# Editing a nanobody against riboflavin synthase

The surface this nanobody covers is a largely hydrophobic helix near the target's C-terminus, together with neighbouring loops. The target is riboflavin synthase from Candidatus Sysuiplasma superficiale. All structures and binding effects here are computed rather than measured.

Target sequence: MFTGIVEGTATVRSVERRSGSIRLSVGFGKGRIASIGDSIALNGVCLTAVNCRPGMVSFDVVPETLRRTNLGELKKGDAVNFERSMKSSDLIGGHIVAGHIDGTGRIVSVGRDGGSVRMVISVPPEIGEMISDKGFVAVDGASLTPAEVSRSGFTIYLIPQTLERTVFKERRKGDLVNIEVDIFAKYVKKFVEGRLKGR

Starting nanobody: QVQLVESGGGLVQAGGSLRLSCAASGYTGSIVYIGWFRQAPGKEREGVAAMLPLFGTNLYADSVKGRFTISRDKGKNTVYLQMDSLKPEDTATYYCAADFLIGGEIDSDHWGQGTQVTVSS

This is the structural model for those sequences.
């Protein structure tokens, strides 16, 4: 479980093929940031640490995750947002983030709006239906308040502090971003609709 | 392996009460969502009441507000639906459903077999 308060960016050090999956090794700068078995969200994707060294952690990523998220596009040298999993005593500064990506969106415009960056993201309609301008959305694991919401997309405004701490300083038109809808809204929808395919 | 087992259904006269139980077993981690759905013959399944423990809130269908109460037994993996002032239109099969958070992933779409509630006029 995560908050969507990104701790910073990490750098992809290697992407190694392993029997239909990849081993992703990521650099976190100095010091030890995790133990084997810990959960870390990379661009909002919950992954388990399988190898740890000072300043570097490795993860095994299954093919389904590579297909469903922007992790499948990662190359050596790329930056990723990171957040370590919450402890029960942690304060929630954002919203509750499961680290289970609902799908990807695409950045369709980037521009300045005063002291902020305005970013428009397109999404599939089934994701757009679950986003509210009164709630939260996690974009690459960052808890953000969406604006100008429609079935096909939404707008985010990024203040300088957010740009400094996240990959958004490097995101441009055409980039894929991971989307996790507010888990509360997801369960309200499930309750209201009563639907379960396959019973 | 996760199992949800409903009990407490039966036949009751209108205006009466029943208490449904849902016992959850075979899971690890945390309950994200647990609640009750119902389906009458020829109708779509609908949400009745649910708990969202991480948000400290419960959901109720408008048709049952003030009559039904969802609760959870602390220290046990049992969720209750207290159904008061029952009406014939409350007649349905009642299902318990849950989603769990395990190791930072959602383990979803767990359902019980259902328990029949019949309210006679």
């Amino acid at each position: 479980m995560f908050t969507g308060i990104v701790e910073g960016t990490a750098t992809v050090r290697s992407v190694e093929r392993r029997s239909g999956s990849i081993r992703l090794s990521v650099g976190f700068g100095k010091g030890r940031i995790a133990s084997i078995g810990d959960s870390i969200a990379l661009n909002g994707v919950c992954l388990t640490a399988v190898n740890c060294r000072p300043g570097m952690v490795s993860f095994d990523v299954v093919p389904e995750t590579l297909r469903r998220t922007n992790l499948g596009e990662l190359k050596k040298g790329d930056a990723v947002n990171f957040e370590r999993s919450m402890k029960s005593s942690d304060l929630i500064g954002g919203h509750i983030v499961a680290g289970h990506i609902d799908g990807t969106g695409r950045i369709v415009s980037v521009g300045r709006d005063g002291g902020s960056v305005r970013m428009v993201i397109s999404v599939p309609p089934e994701i757009g239906e679950m986003i509210s301008d009164k709630g939260f959305v996690a974009v690459d694991g960052a808890s953000l308040t969406p604006a100008e919401v429609s079935r096909s997309g939404f707008t985010i405004y990024l203040i300088p502090q957010t740009l400094e701490r996240t990959v958004f300083k490097e995101r441009r038109k055409g980039d894929l971003v991971n989307i996790e809808v507010d888990i509360f809204a997801k369960y309200v929808k499930k309750f209201v609709e009563g639907r379960l395919k396959g019973r | 392996q996760v199992q949800l087992v409903e009990s407490g259904g039966g036949l009751v006269q209108a205006g009466g009460s029943l208490r449904l139980s849902c016992a959850a077993s075979g899971y690890t981690g945390s309950i994200v969502y647990i609640g009750w759905f119902r389906q009458a013959p020829g109708k779509e399944r609908e949400g009745v009441a649910a708990m969202l423990p991480l948000f400290g809130t419960n959901l109720y269908a408008d048709s049952v507000k003030g009559r039904f109460t969802i609760s959870r037994d602390k220290g046990k993996n049992t969720v209750y639906l207290q159904m008061d002032s029952l009406k014939p239109e409350d007649t349905a099969t009642y299902y318990c459903a849950a989603d769990f958070l395990i190791g930072g992933e959602i383990d979803s779409d767990h359902w019980g077999q259902g328990t029949q509630v019949t309210v006679s006029s």

Numbering runs sequentially along each chain, not by an antibody scheme. Initially, the binder's CDR1 and CDR2 rest against the target's Phe184, Tyr187 and Phe191, while two CDR3 aspartates pair with the target's Lys190.

## L54I+E105V

The binder's Leu54, in CDR2, touches the target's Ile96; Glu105, in CDR3, has no steady partner. Would this mutant bind better or worse than the starting design?

Far better, by prediction, and both edits are carried forward. The pose shifts: Ile54 meets the target's Met1 and Ala98, and Val105 lies against its Arg68. The binder's Gly103 and Gly104 gain backbone hydrogen bonds to the target's Thr65 and Ile101, respectively. Better seating of CDR3 may explain the gain, but neither edit can be credited alone.

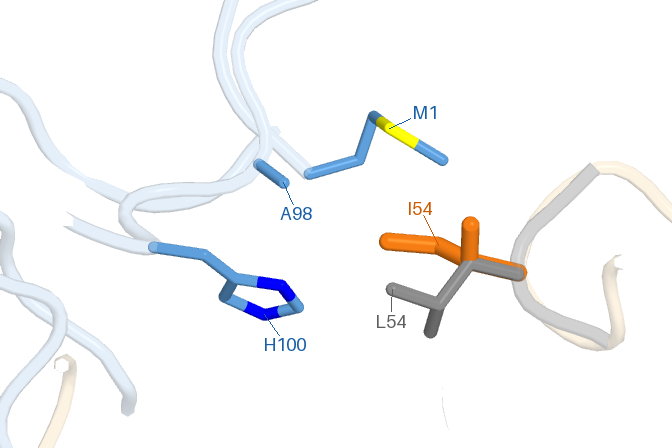
L54I near the target's Met1, Ala98 and His100, with the old binder laid onto the new pose (old side chain gray, new orange, target blue). Dashes in these pictures mark polar contacts in a single prediction; some don't hold up in repeat predictions, and the text doesn't count them.

## V105M

The binder's Val105 rests against the target's helical Arg68. How would you characterise the effect of methionine here?

Strongly unfavourable: predicted binding suffers. Met105 still touches Arg68, but the binder's neighbouring Ile106 loses backbone hydrogen bonds to the target's Arg68 and Ile101. The longer side chain probably unseats the loop.

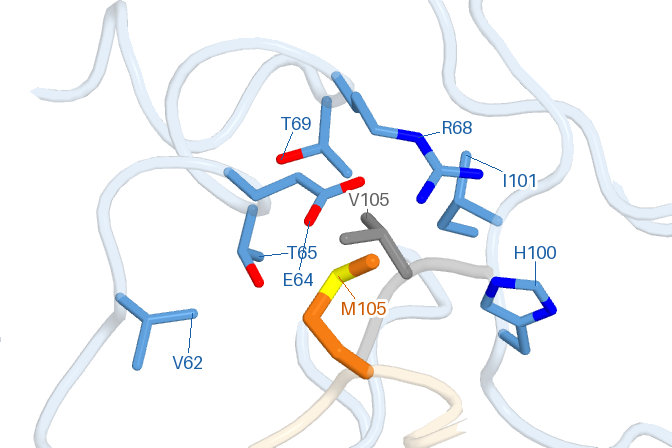
V105M amid the target's Glu64, Thr65 and Arg68.

## Y33F+G103H

The binder's Tyr33, in CDR1, contacts the target's Tyr187, and Gly103 bonds through its backbone to the target's Thr65. What would you expect from editing both?

Expect much weaker binding. Both contacts survive, and Phe33 and His103 also reach the target's Leu196 and Val62, respectively. However, the binder's Ile106 loses its bond to the target's Ile101. Histidine may crowd the loop, though the missing hydroxyl could also matter.

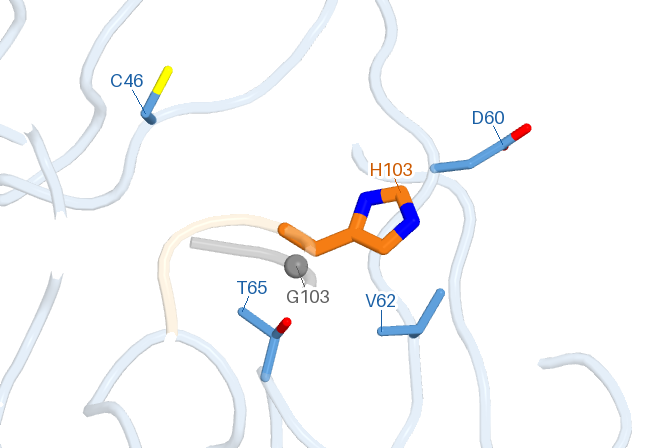
G103H near the target's Cys46, Val62 and Thr65.

## G104K

The binder's Gly104 pairs backbone to backbone with Ile101, in a target strand. Tighter or looser binding with lysine?

Much looser, as modelled. Lys104 hydrogen-bonds to the target's Ser39, but the backbone pairing disappears and the pose shifts. There seems to be too little room for a long side chain in the earlier arrangement.

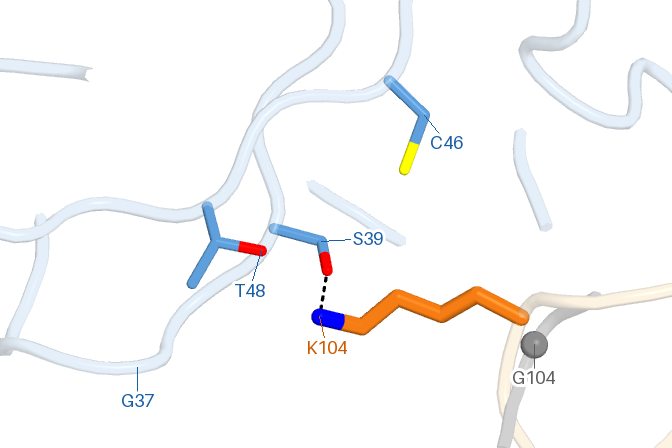
G104K near the target's Ser39, Cys46 and Thr48, with the old binder laid onto the new pose.

## F55M+G103T

The binder's Phe55, in CDR2, nestles against the target's Ile96, Ile183 and Phe184, while Gly103 bonds to its Thr65. Which direction does binding move?

Sharply downward, in the prediction. Met55 no longer reaches Ile183. Thr103 keeps its bond, but the binder's Ile106 again separates from the target's Ile101 backbone. Poorer hydrophobic coverage, a strained loop or both could be responsible.

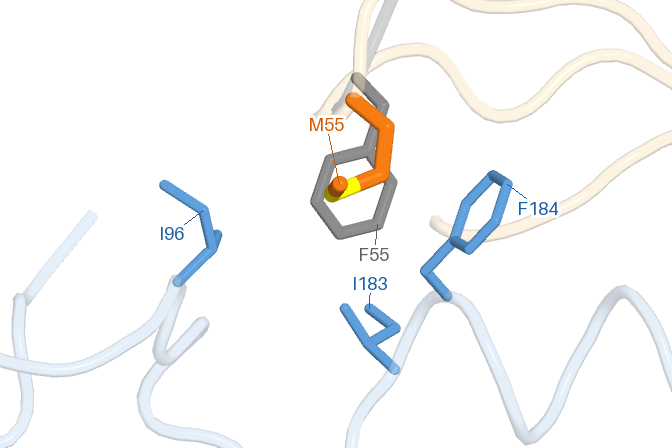
F55M beside the target's Ile96, Ile183 and Phe184.

## G103K

Here the binder's Gly103, bonded to the target's Thr65, changes alone. Does lysine leave affinity intact?

No, predicted affinity drops steeply. Lys103 finds no steady partner, and the pose shifts, taking the binder's Ile54 away from the target's Met1 and Ala98. Together with the histidine and threonine mutants, this suggests that the position needs glycine's small size or flexibility.

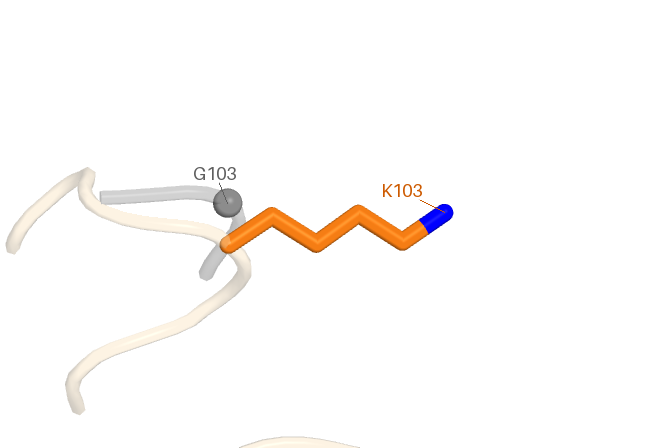
G103K with the old binder laid onto the new pose and no target residue close enough to draw.

## I106V

The binder's Ile106, in CDR3, touches the target's His100 and makes backbone bonds to its Arg68 and Ile101. Would valine bind better or worse than the best design so far?

Better, by prediction, so the edit is kept. Val106 makes the same contacts, which therefore do not explain the gain. Perhaps a branched side chain one carbon smaller fits more comfortably.

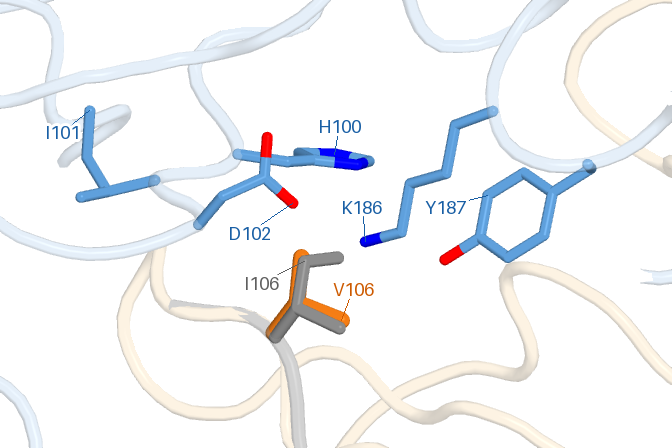
I106V near the target's His100, Ile101 and Tyr187.

## V106A

The binder's Val106 now holds those contacts with the target's Arg68, His100 and Ile101. What is the effect of trimming it to alanine?

Very unfavourable for computed binding. Ala106 retains them and adds a backbone bond to His100, but the binder's Asp99 loses its salt bridge to the target's Lys190. This position seems to have an optimal size, with isoleucine a little large and alanine too small.

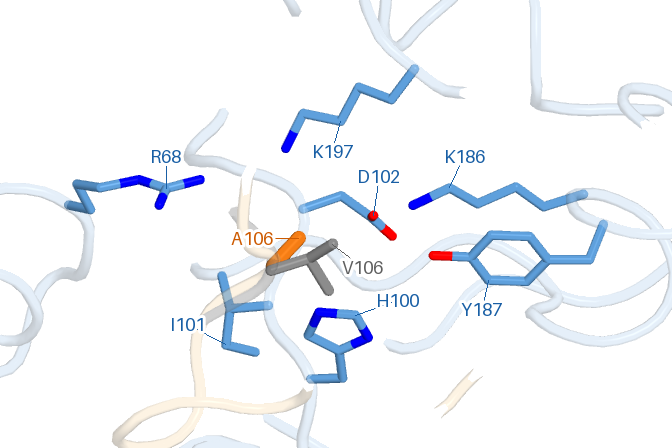
V106A near the target's Arg68, His100 and Ile101.

## D109N

The binder's Asp109, in CDR3, forms a salt bridge with the target's Lys190. What would you expect from asparagine?

Expect weaker binding. Asn109 hydrogen-bonds to Lys190 and to the backbone of the target's Lys197, but these neutral bonds apparently cannot replace the charge pairing.

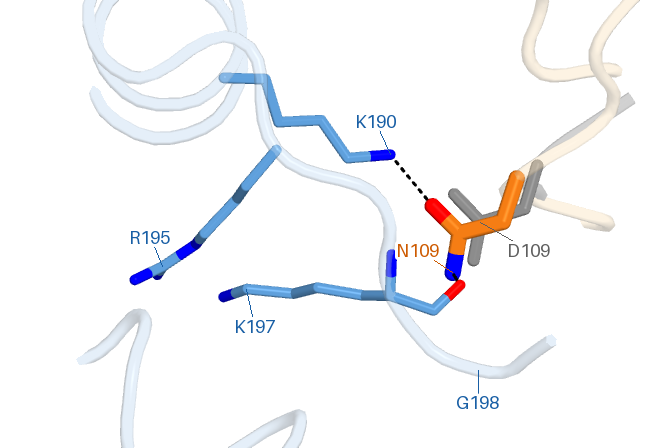
D109N near the target's Lys190, Arg195 and Lys197.

## D109G

The binder's Asp109, paired with the target's Lys190, now becomes glycine. Tighter or looser?

Looser, as modelled. Gly109 has no steady contact. Since asparagine and glycine both fall short, the negative charge is probably what counts on this positively charged patch.

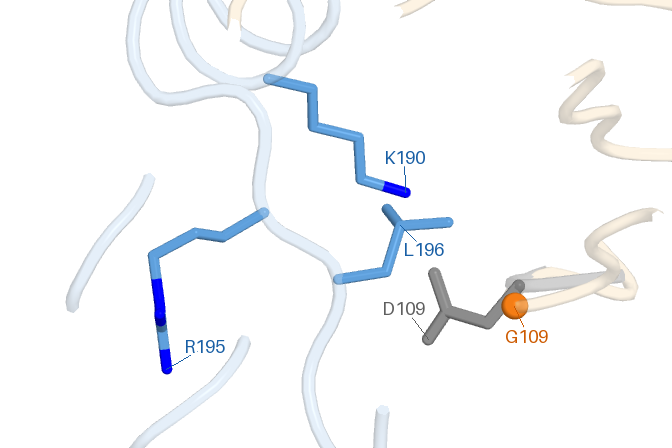
D109G near the target's Lys190, Arg195 and Leu196.

## Y33N

The binder's Tyr33 lies against the target's Tyr187. Which way does binding move with asparagine?

Far downward, by prediction. The mutant cannot be placed reliably on the target, so its contacts are unknown. A small polar side chain plausibly makes a poor substitute for ring-to-ring contact.

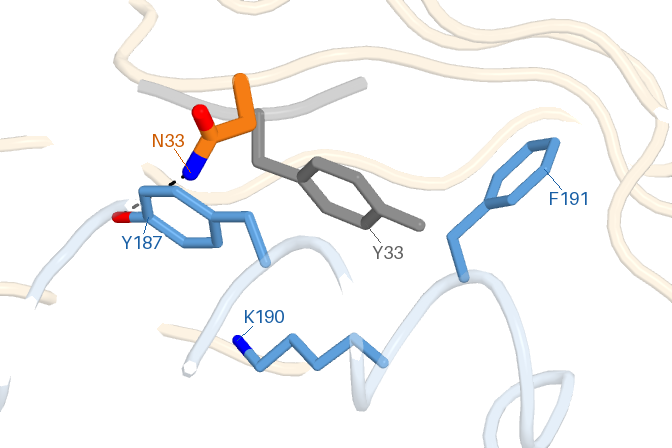
Y33N near the target's Tyr187, Lys190 and Phe191.

## L101E

The binder's Leu101, in CDR3, touches His100 in a target loop. Does glutamate leave affinity intact?

Predicted affinity actually increases, and the edit joins the best design so far. Glu101 still touches His100, while the binder's Ile102 and Val105 lose contact with the target's Glu64 and Thr65, respectively. No new bond explains the gain; a polar side chain may simply suit this spot.

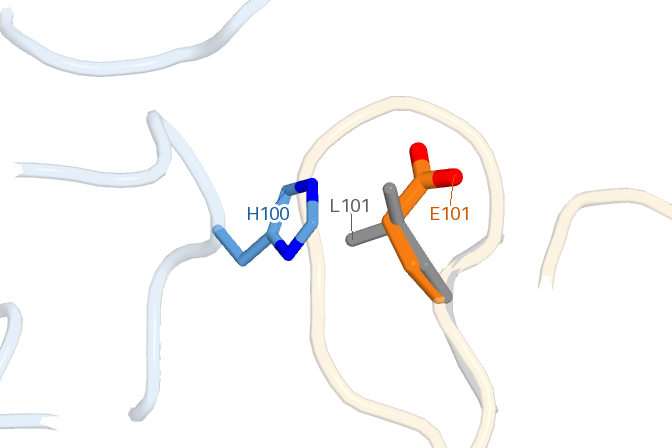
L101E beside the target's His100.

## Y33S+F55Y

The binder's Tyr33 contacts the target's Tyr187, and Phe55 covers its Ile96, Ile183 and Phe184. Would this mutant bind better or worse than the best design so far?

Far worse, by prediction, despite new hydrogen bonds from Ser33 to Tyr187 and from Tyr55 to the target's Asp182 and Phe184 backbone. The binder's Val32 and Asp99 no longer nestle against Tyr187, and Asp109 loses its salt bridge. The Y33N result makes the lost ring a likely cause, although F55Y is never tested alone.

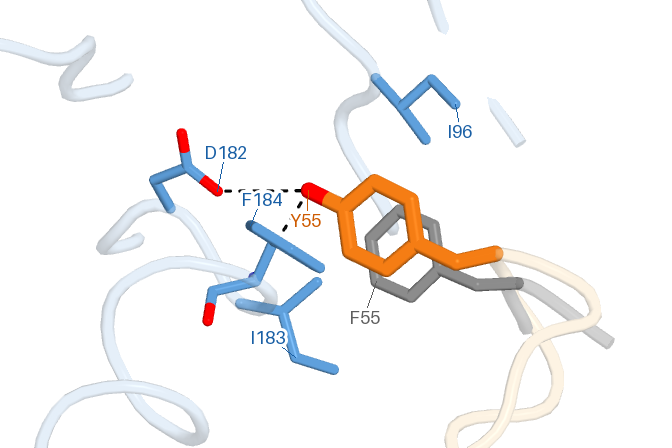
F55Y among the target's Ile96, Asp182, Ile183 and Phe184.

## A97G

The binder's Ala97, at the base of CDR3, only grazes the target's Leu196. How would you characterise a change to glycine?

Neutral: predicted binding is about the same, and alanine stays. Gly97 has no steady contact, suggesting that the methyl group contributes little.

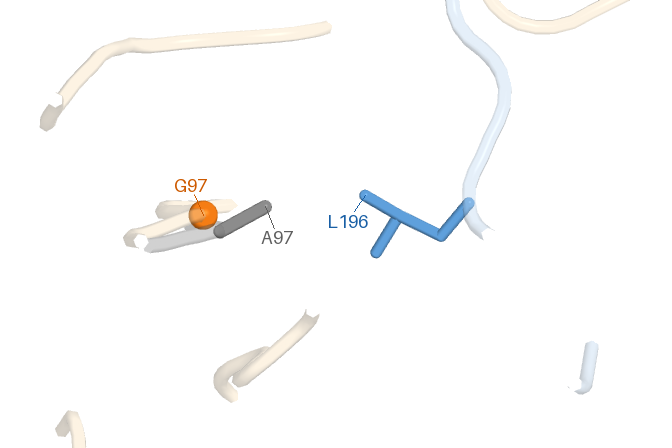
A97G near the target's Leu196.

## L59W+D99Y

The binder's Leu59, in CDR2, touches the target's Val188 and Phe191. Asp99, in CDR3, hydrogen-bonds to the target's Tyr187 and pairs with its Lys190. What would you expect from two aromatic replacements?

Expect much weaker binding. No trustworthy pose emerges, so the cause is uncertain. Tryptophan may crowd the helix, and tyrosine removes a charge partner for Lys190.

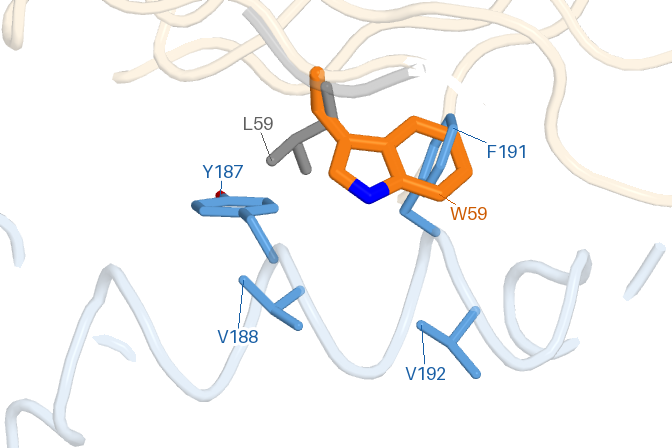
L59W near the target's Val188 and Phe191, with the mutant laid onto the earlier design's pose.

## G104N+S108T

The binder's Gly104 pairs with the target's Ile101 backbone, while Ser108, also in CDR3, only brushes the target's Lys186 and Lys190. Tighter or looser?

Much looser, as computed. Asn104 keeps the pairing and adds a bond to the target's Cys46 backbone; Thr108 remains peripheral. The contacts do not explain the loss. G104K hints that replacing glycine is costly, but these two edits are not separated.

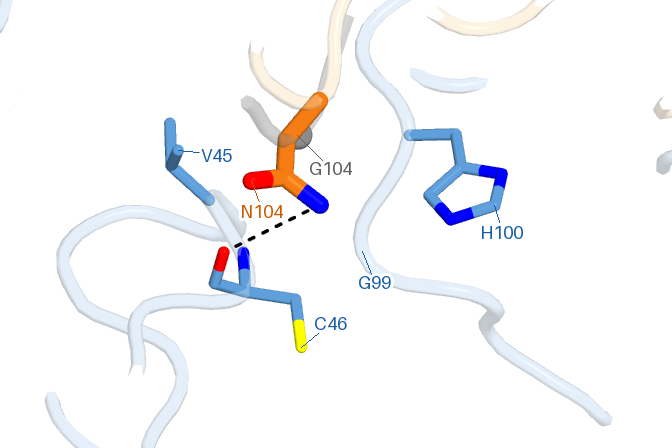
G104N near the target's Val45, Cys46 and His100.

## What this target wants

The best design overall carries L54I+L101E+E105V+I106V. It is predicted to bind far better than the start, with a confidently modelled interface.

Final nanobody: QVQLVESGGGLVQAGGSLRLSCAASGYTGSIVYIGWFRQAPGKEREGVAAMLPIFGTNLYADSVKGRFTISRDKGKNTVYLQMDSLKPEDTATYYCAADFEIGGVVDSDHWGQGTQVTVSS

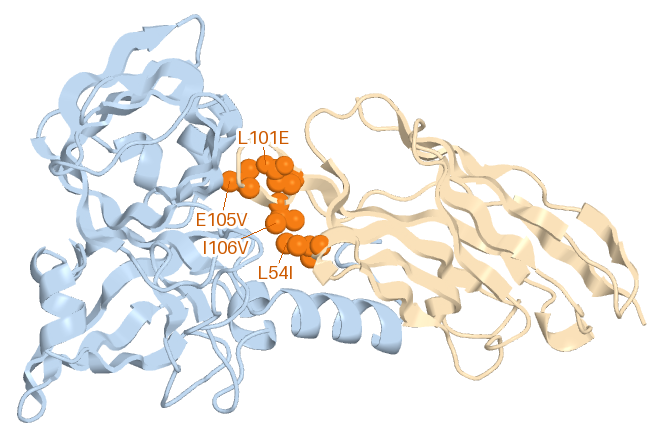
The whole final complex, with the target pale blue, the binder pale orange and side chains that differ from the start as orange spheres.

The predictions favour hydrophobic cover for the target's C-terminal helix: the binder's Tyr33 against Tyr187, Phe55 against Ile183 and Phe184, and Leu59 against Val188 and Phe191, with Ile54 reaching the target's Met1 and Ala98 nearby. Support for the binder's positions 54, 55 and 59 comes only from contacts and paired edits. The target's Lys190 is best met by negative charge, supplied by the binder's Asp99 and Asp109.

They also favour a compact CDR3 whose backbone bonds to the target's Thr65, Arg68 and Ile101. In the binder, that means glycines at 103 and 104, valines at 105 and 106, and glutamate over leucine at 101. Avoid adding bulk at 103 to 105, shrinking 106 to alanine, neutralising 109 or putting a small polar residue at 33. Extra hydrogen bonds do not rescue predicted binding when these features are lost.